# Side-chain replacements in an antibody Fv modelled against human C2CD3

Target, from C2 domain-containing protein 3 (C2CD3): SSGLLDVGLRYRRSPRTAEGVLAARTVSISVQIIRACGLQAAAKALAEREPALQFSATVGVNASVTTHLSFLPQGEQRRTHPVACSFCPEFSHHVEFTCNLVTQHCSGEACFLAELLEFAEVIFAVYHENTKSASDIISIESCKEYLLGVVKVPTKELLIKRSGITGWY

Starting Fv: VH: QVQLVQPGAEVKKPGTSVKLSCKASGYTFTDYYMHWVRQAPGQGLEWIGEINPRGGYTNYNQKFKGRATLTVDKSTSTAYMELSSLRSEDTAVYYCARVPYGFYTFGAFDIWGQGTLLTVSS VL: DIVMTQSPDSLAMSLGERVTLNCKASQSVSSYVSWYQQKPGQSPKLLIYGASNRATGVPDRFSGSGSATDFTLTISSVQAEDVADYHCQQYNNWPYTFGQGTKLEIK

This is the structural model for those sequences.
Amino acid sequence: SSGLLDVGLRYRRSPRTAEGVLAARTVSISVQIIRACGLQAAAKALAEREPALQFSATVGVNASVTTHLSFLPQGEQRRTHPVACSFCPEFSHHVEFTCNLVTQHCSGEACFLAELLEFAEVIFAVYHENTKSASDIISIESCKEYLLGVVKVPTKELLIKRSGITGWY
Amino acid sequence: QVQLVQPGAEVKKPGTSVKLSCKASGYTFTDYYMHWVRQAPGQGLEWIGEINPRGGYTNYNQKFKGRATLTVDKSTSTAYMELSSLRSEDTAVYYCARVPYGFYTFGAFDIWGQGTLLTVSS
Amino acid sequence: DIVMTQSPDSLAMSLGERVTLNCKASQSVSSYVSWYQQKPGQSPKLLIYGASNRATGVPDRFSGSGSATDFTLTISSVQAEDVADYHCQQYNNWPYTFGQGTKLEIK
Repeated sequence: SSGLLDVGLRYRRSPRTAEGVLAARTVSISVQIIRACGLQAAAKALAEREPALQFSATVGVNASVTTHLSFLPQGEQRRTHPVACSFCPEFSHHVEFTCNLVTQHCSGEACFLAELLEFAEVIFAVYHENTKSASDIISIESCKEYLLGVVKVPTKELLIKRSGITGWY
Repeated sequence: QVQLVQPGAEVKKPGTSVKLSCKASGYTFTDYYMHWVRQAPGQGLEWIGEINPRGGYTNYNQKFKGRATLTVDKSTSTAYMELSSLRSEDTAVYYCARVPYGFYTFGAFDIWGQGTLLTVSS
Repeated sequence: DIVMTQSPDSLAMSLGERVTLNCKASQSVSSYVSWYQQKPGQSPKLLIYGASNRATGVPDRFSGSGSATDFTLTISSVQAEDVADYHCQQYNNWPYTFGQGTKLEIK
């Protein structure tokens, strides 16, 4: 079985302020990545899957978490700093995405953000970051992380809950 | 084993529509985005759009504005691409392709169907 | 749209030679570049993702490098089975776009 990730999602828009905020046509979608737990099974699976890594599943993982909103492009992904040697890392990480209330898909069609949130997800990917250094210049920018798990949180509840969505996933 | 199976060929007249299928097997269909890419004879690859099978979210290349429609049938693990108002320049091989999750992989196509050759001629 | 420009358009190499294929983006795409091999009559096959990571099952002779706008695919010792078209692709932003391709042949 996989571990769990403790996250929070919310967004804020008018009328929390004067009518001018509605005219601003933007909102912030806040994502909190609080902590993870139960990564022992994922660490064991990684050690079996990647024996050349010489990873020890008994000391913990160097965990980091990426965040992607499904209606934003790949370049908008965010990542936490890694938390070393833990099966229950505390990230206490906060990221904000600024979005327009009326936005355009790649097709050029305008739509309200609420329509996107109805079908969208926040995708969290948990990685182990390998601390071994690269041996040559070609690998300087190489990916040194290994996927431990993926968590997908539907965003449609943000349309209803002003205080947002929080909990373990 | 992971695979995407597509019919080999379709022939259509200009002005009509086509609905191409892509049957997935060997993995959890709703855990991966499906993309569609086409390749005209002797030419390069062109991205059409993407669909998240879990919730039905779609995103399209503006070039196909209003003509392409992506759908899925979760019960049969099948993705569909419908292209309307066909023109002769829509003649191409149409591929479905899967995207793995990951910081560096989300947008890279790790598994491709064999492609469906669509011929549009009058 | 981000334009991906590959060079050369084609080349012919002797077996065992080192091959370098280039791909230039019209604006920064960070490291979100993939490379595909496409043999005649076949669908593309992923070789490299994230500019420098080999996909599962891809031989060690294939390597990728680069960031921002300039990317390379290197084949350290060309084999007969490497005859194909090679495409780069950016996935930093929509629409995803591909280079026009480089055709590799053996002399």

The site combined strand residues, including T66, H68, E121, I123, Y127 and K152, with the segment from S70 to R79 and a loop bearing C106. Binder residues are marked HC (heavy chain) or LC (light chain) and numbered sequentially along each chain; unmarked residues belong to the target. All structures and effects on binding came from computation rather than experiment. Each candidate was compared with its parent, the best design up to that point.

## HC CDR2 and its surroundings

The first candidate combined HC R54S + HC T105K + LC G50K. HC R54 had formed a salt bridge with E121 near the like-charged K152, while the other two residues had no stable contacts. The candidate underperformed in silico and was dropped. It could not be placed reliably on the target, leaving the cause unclear.

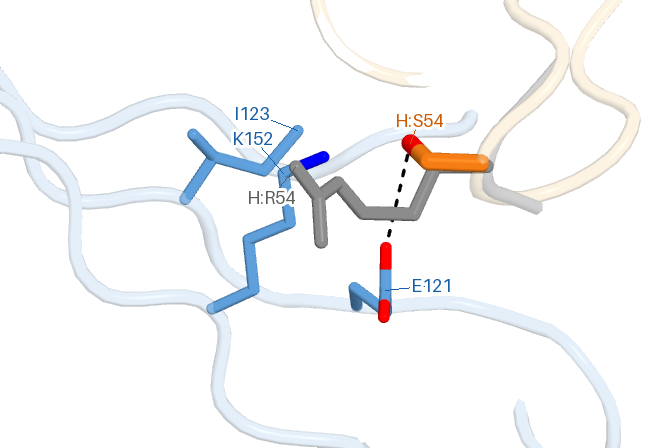
HC R54S near E121, I123 and K152, parent superposed, with the old side chain gray, the new one orange and target residues blue. In every panel, a dashed line is a polar contact in that particular model; the description keeps to bonds found in a majority of the models.

HC N59K + HC T105L replaced an asparagine hydrogen-bonded to the C106 backbone and a threonine with no regular partner. The pair was predicted to be harmless, but offered no gain and was not kept. HC K59 only grazed C106, and HC L105 found no partner. New packing of HC Y33 on I123 may have offset the lost bonds.

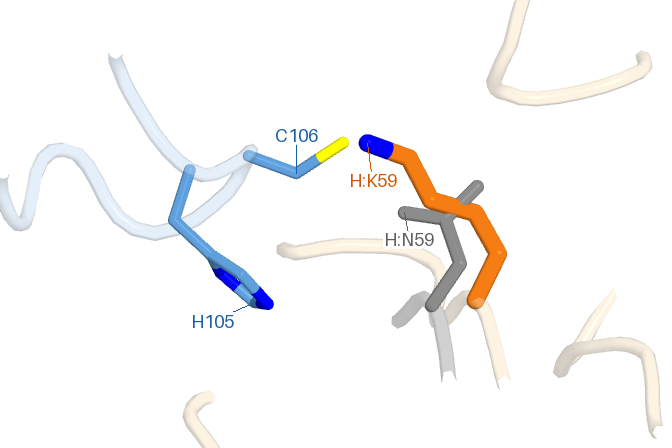
HC N59K beside target H105 and C106.

HC R54S + HC K65Q removed the arginine paired with E121 and a lysine that brushed S107. Affinity was expected to change little, and the parent stayed. HC S54 scarcely reached E121 and K152, while HC Q65 packed against S107. Losing an attraction and a repulsion together may have evened out.

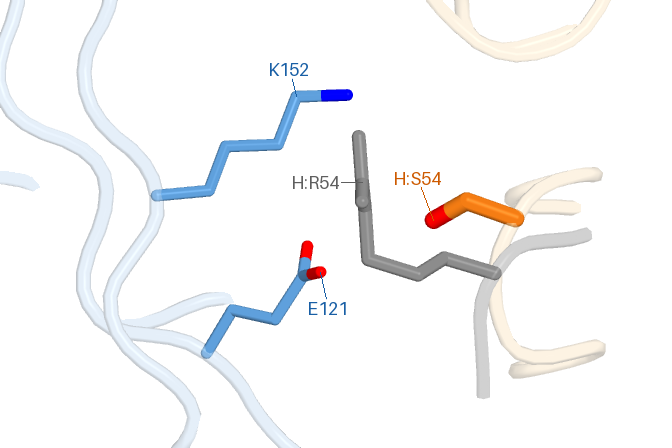
HC R54S beside E121 and K152.

## The tip of HC CDR3

HC F103H replaced a ring that lay against T66, Q77, R79 and Y127, in a residue whose backbone bonded to Q74 and Y127. This single replacement was expected to enhance affinity greatly, and the candidate became the parent. The histidine kept most of the packing and added a hydrogen bond to Q77. HC Y101 gained a bond to E121, while HC R54 lost its salt bridge. These polar surroundings probably suited a ring able to form hydrogen bonds.

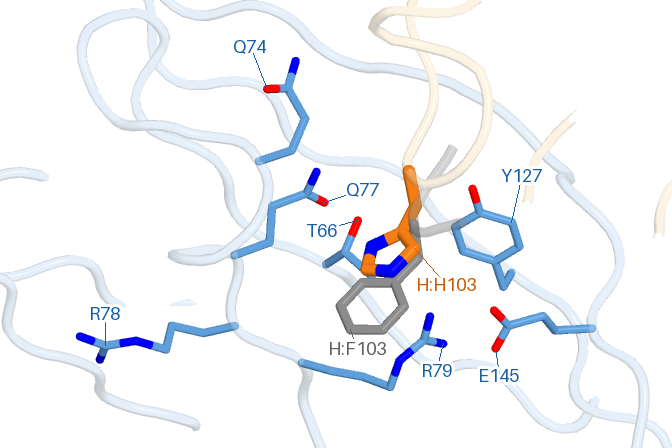
HC F103H among T66, Q74, Q77, R78, R79, Y127 and E145.

HC R54S + HC H103F + LC G50K changed the arginine near K152, the histidine bonded to Q77 and a glycine without stable contacts. The combination was predicted to be very harmful. No dependable binding mode emerged. Reversing the histidine gain probably contributed, and LC K50, shared with the first candidate, was also suspect.

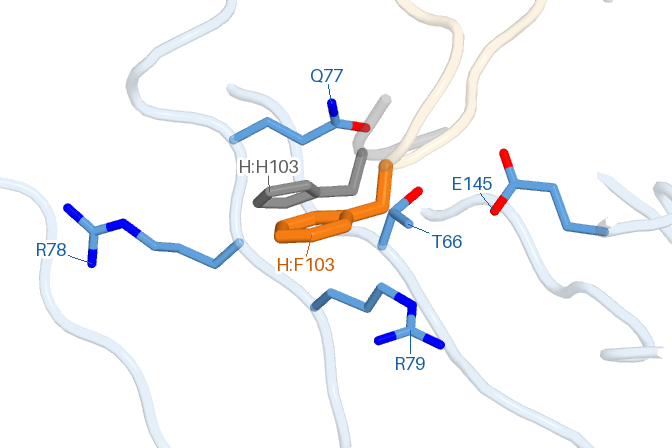
HC H103F near T66, Q77, R78, R79 and E145, parent superposed.

## LC CDR3 and the neighboring HC loops

In the parent, LC Y32 rested on Q74, LC N92 shared a backbone hydrogen bond with G75, and LC W94 covered F71, L72 and P73. LC Y32L + LC N92L + LC W94F + LC P95V replaced these and a proline with no lasting contact. The candidate underperformed badly in silico and had no reliable placement. Smaller side chains at LC 32 and 94 may have weakened packing, and losing the proline may have reshaped the loop.

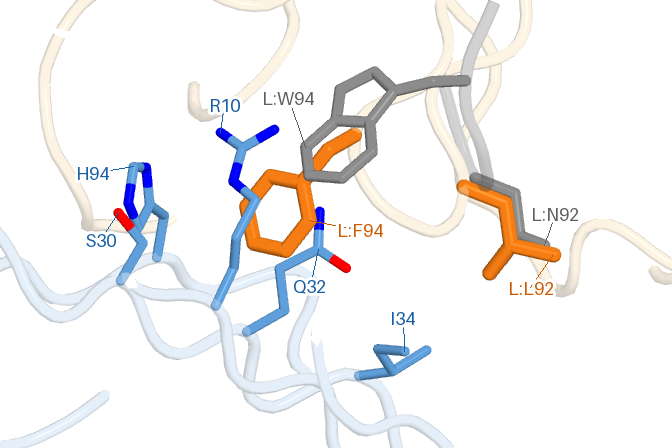
LC W94F and LC N92L with target R10, S30, Q32, I34 and H94, parent superposed.

HC E50Q + HC R54S + HC T105L altered the arginine near K152 and two residues lacking steady partners. The set was expected neither to help nor to hurt, and was not retained. HC H103 gained a hydrogen bond to R79, perhaps balancing the lost links from HC D31 to K152 and HC Y101 to E121.

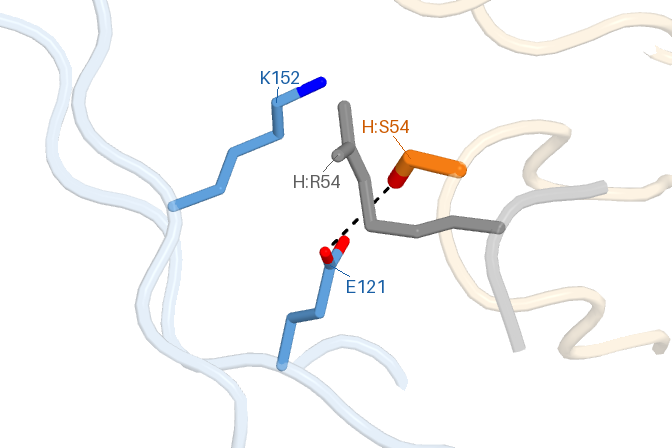
HC R54S with E121 and K152.

Next came HC Y33Q + HC Y57S + LC N92S + LC W94I + LC P95V. HC Y33 had skimmed S70 and E121, and HC Y57 had packed on F71 and F119. LC N92 and LC W94, beside the proline, had held G75 and F71 to P73. A large reduction in affinity was expected. The complex could not be modelled with confidence, plausibly because the aromatic cover on F71 had been stripped from both chains.

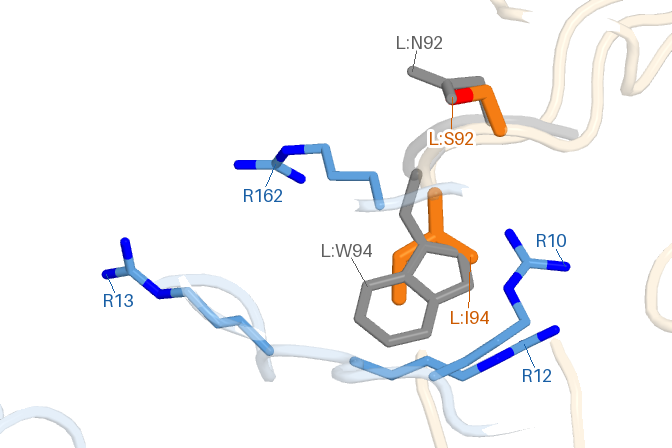
LC W94I and LC N92S with target R10, R12, R13 and R162, parent superposed.

## HC CDR3 and the strand face

HC R54S + HC H103Y + LC G50K exchanged the histidine lying on T66, Q77 and Y127, along with the arginine near K152 and the unengaged glycine. This was expected to hurt considerably. The Fv shifted, HC Y103 packed only on R79, and HC Y101 lost its hold on E121 and its packing on K152, although HC S54 bonded to E121. LC K50 had now appeared in three poorer candidates, but made no stable contact that explained this.

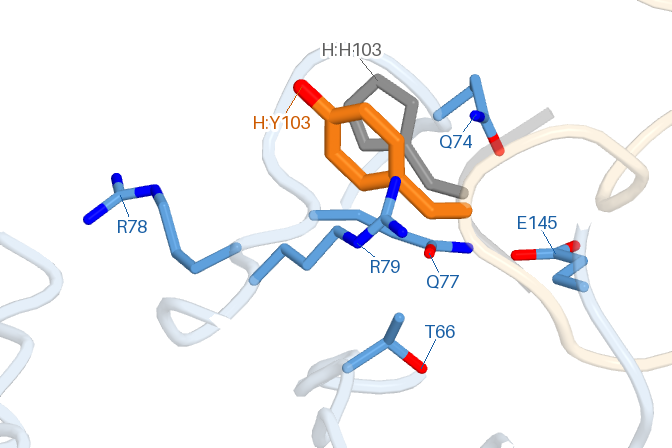
HC H103Y among T66, Q74, Q77, R78, R79 and E145, parent superposed.

HC E50Q + HC R54S + HC H103Y + HC T105L + LC Y96R changed the same histidine and arginine, plus three residues without steady contacts. It outperformed the parent in silico, and all five replacements were carried forward. In a shifted pose, HC Y103 packed on T66, Q77 and R79, with backbone bonds to Q77 and E145. HC Y33 engaged E121 and I123, while LC R96 just reached Q74. The other three replacements had been neutral together, which pointed to HC Y103, LC R96 or their interplay with the rest.

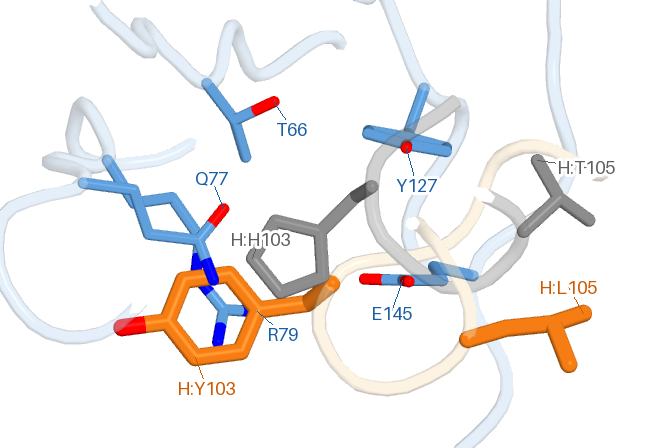
HC H103Y and HC T105L with T66, Q77, R79, Y127 and E145.

HC Y57W + HC Y101W + LC R96Y enlarged one tyrosine lying on F119, A120 and E121 and another on L147 and V150, and removed the arginine near Q74. Affinity was expected to fall sharply. Nevertheless, HC W57 packed on S70 and F71, HC W101 also reached I123, A125 and Y127, and LC Y96 bonded to Q74. The bulkier rings may have forced the accompanying shift, which broke the bonds from HC D31 to K152 and HC Y33 to E121.

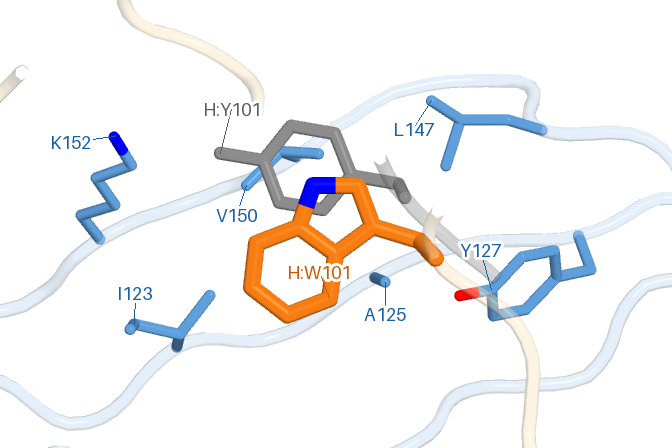
HC Y101W against I123, A125, Y127, L147, V150 and K152.

## Around Q74 and the interface rim

LC W94Y + LC R96W replaced the arginine grazing Q74 and a tryptophan that packed on F71 and C106 and bonded to the S70 backbone. The pair was predicted to be strongly harmful. The Fv moved, both new rings contacted Q74, and HC Y33 lost its E121 bond and I123 packing. Tyrosine did not reproduce the tryptophan's contacts with S70 and F71, a possible source of the penalty.

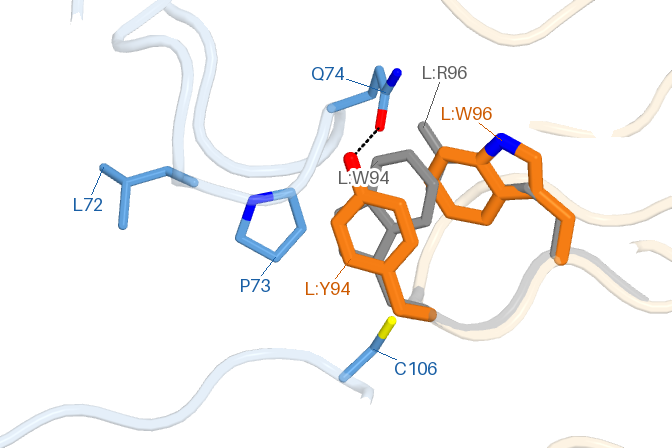
LC W94Y and LC R96W near L72, P73, Q74 and C106, parent superposed.

HC T30E + HC Y57R + LC Y32L + LC R54K + LC Y91H spanned the site. The HC T30 backbone had bonded to K152, HC Y57 had covered F119 to E121, and LC Y32 had engaged Q74, G75 and Q77. LC R54 and LC Y91 had lightly touched E141 and Q74, respectively. In silico, the candidate underperformed by a wide margin. No trustworthy pose was found; losing two packed tyrosines was a plausible cause.

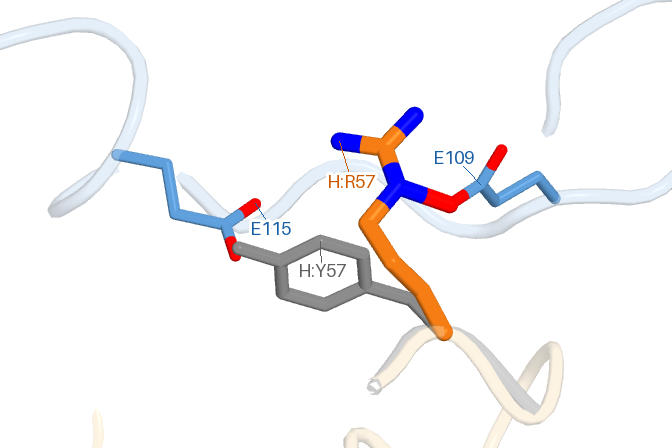
HC Y57R with E109 and E115, parent superposed.

HC F106W + LC R96Y changed a phenylalanine that packed on H68 and bonded through its backbone to Q74, together with the arginine near Q74. The predicted effect was neutral, so the parent remained. HC W106 spread over H68, P73, Q74 and Q77, and HC Y33 traded E121 for H68 as the pose shifted. Gains and losses apparently cancelled.

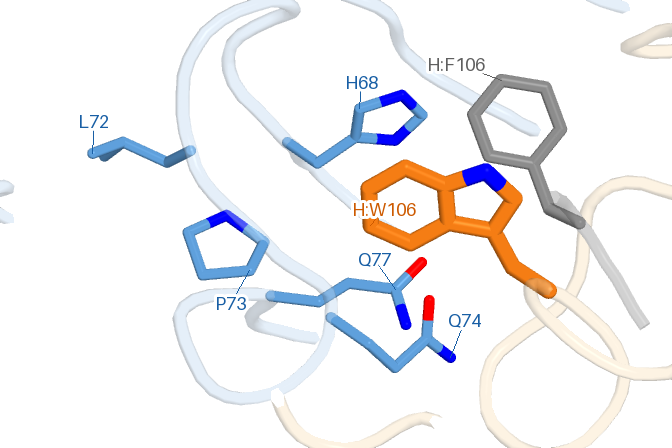
HC F106W among H68, L72, P73, Q74 and Q77.

HC N59K + HC K65Q + HC Y104R + LC N53Y + LC R96Y involved lightly used positions: HC N59 had packed on C106, LC R96 had brushed Q74, and the others had no steady partners. The set was predicted to be helpful and was kept. With the Fv repositioned, HC R104 formed a salt bridge to E129 and a backbone bond to E145. LC Y53 packed on I140 and C143, and LC Y96 bonded to Q74, while HC K59 and HC Q65 made little contact. Charge pairing and added hydrophobic cover probably helped, although no replacement was tested alone.

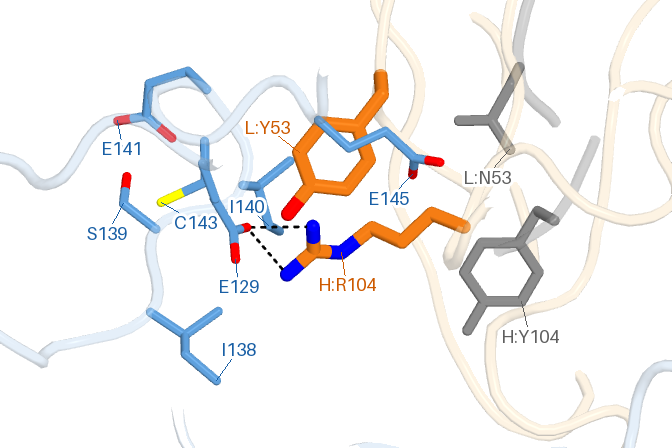
HC Y104R and LC N53Y with E129, I138, S139, I140, E141, C143 and E145.

## The whole interface

That candidate was the best overall and far outperformed the starting Fv in silico. It carried HC E50Q + HC R54S + HC N59K + HC K65Q + HC F103Y + HC Y104R + HC T105L + LC N53Y.

Final Fv: VH: QVQLVQPGAEVKKPGTSVKLSCKASGYTFTDYYMHWVRQAPGQGLEWIGQINPSGGYTKYNQKFQGRATLTVDKSTSTAYMELSSLRSEDTAVYYCARVPYGYRLFGAFDIWGQGTLLTVSS VL: DIVMTQSPDSLAMSLGERVTLNCKASQSVSSYVSWYQQKPGQSPKLLIYGASYRATGVPDRFSGSGSATDFTLTISSVQAEDVADYHCQQYNNWPYTFGQGTKLEIK

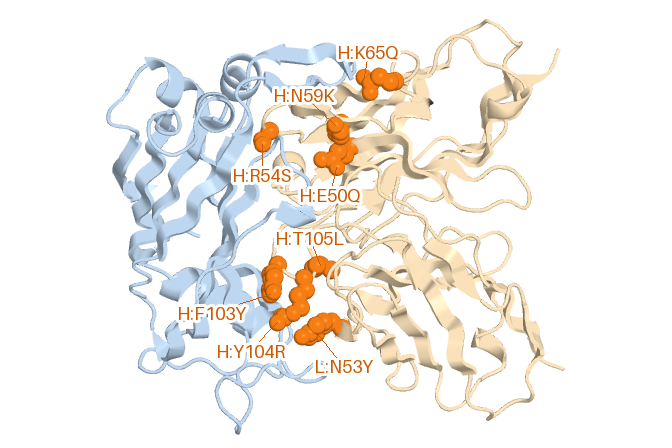
The final complex, with the target pale blue, the binder pale orange and side chains differing from the start as orange spheres.

The predictions favored a ring capable of hydrogen bonding at HC 103, facing T66, Q77 and R79. Histidine gave the only isolated gain, while tyrosine depended on context. They also favored keeping the aromatic frame: LC W94 and HC Y57 around F71, LC Y32 near G75, and HC Y101 on I123 and V150. The best design added a positive charge at HC 104 opposite E129 and an aromatic at LC 53 against I140, and accommodated a small polar residue at HC 54 between E121 and K152.

The predictions disfavored combinations that shrank the aromatic frame, replaced LC P95, introduced LC K50 or put tryptophan at both HC 57 and HC 101, though individual blame remained unresolved.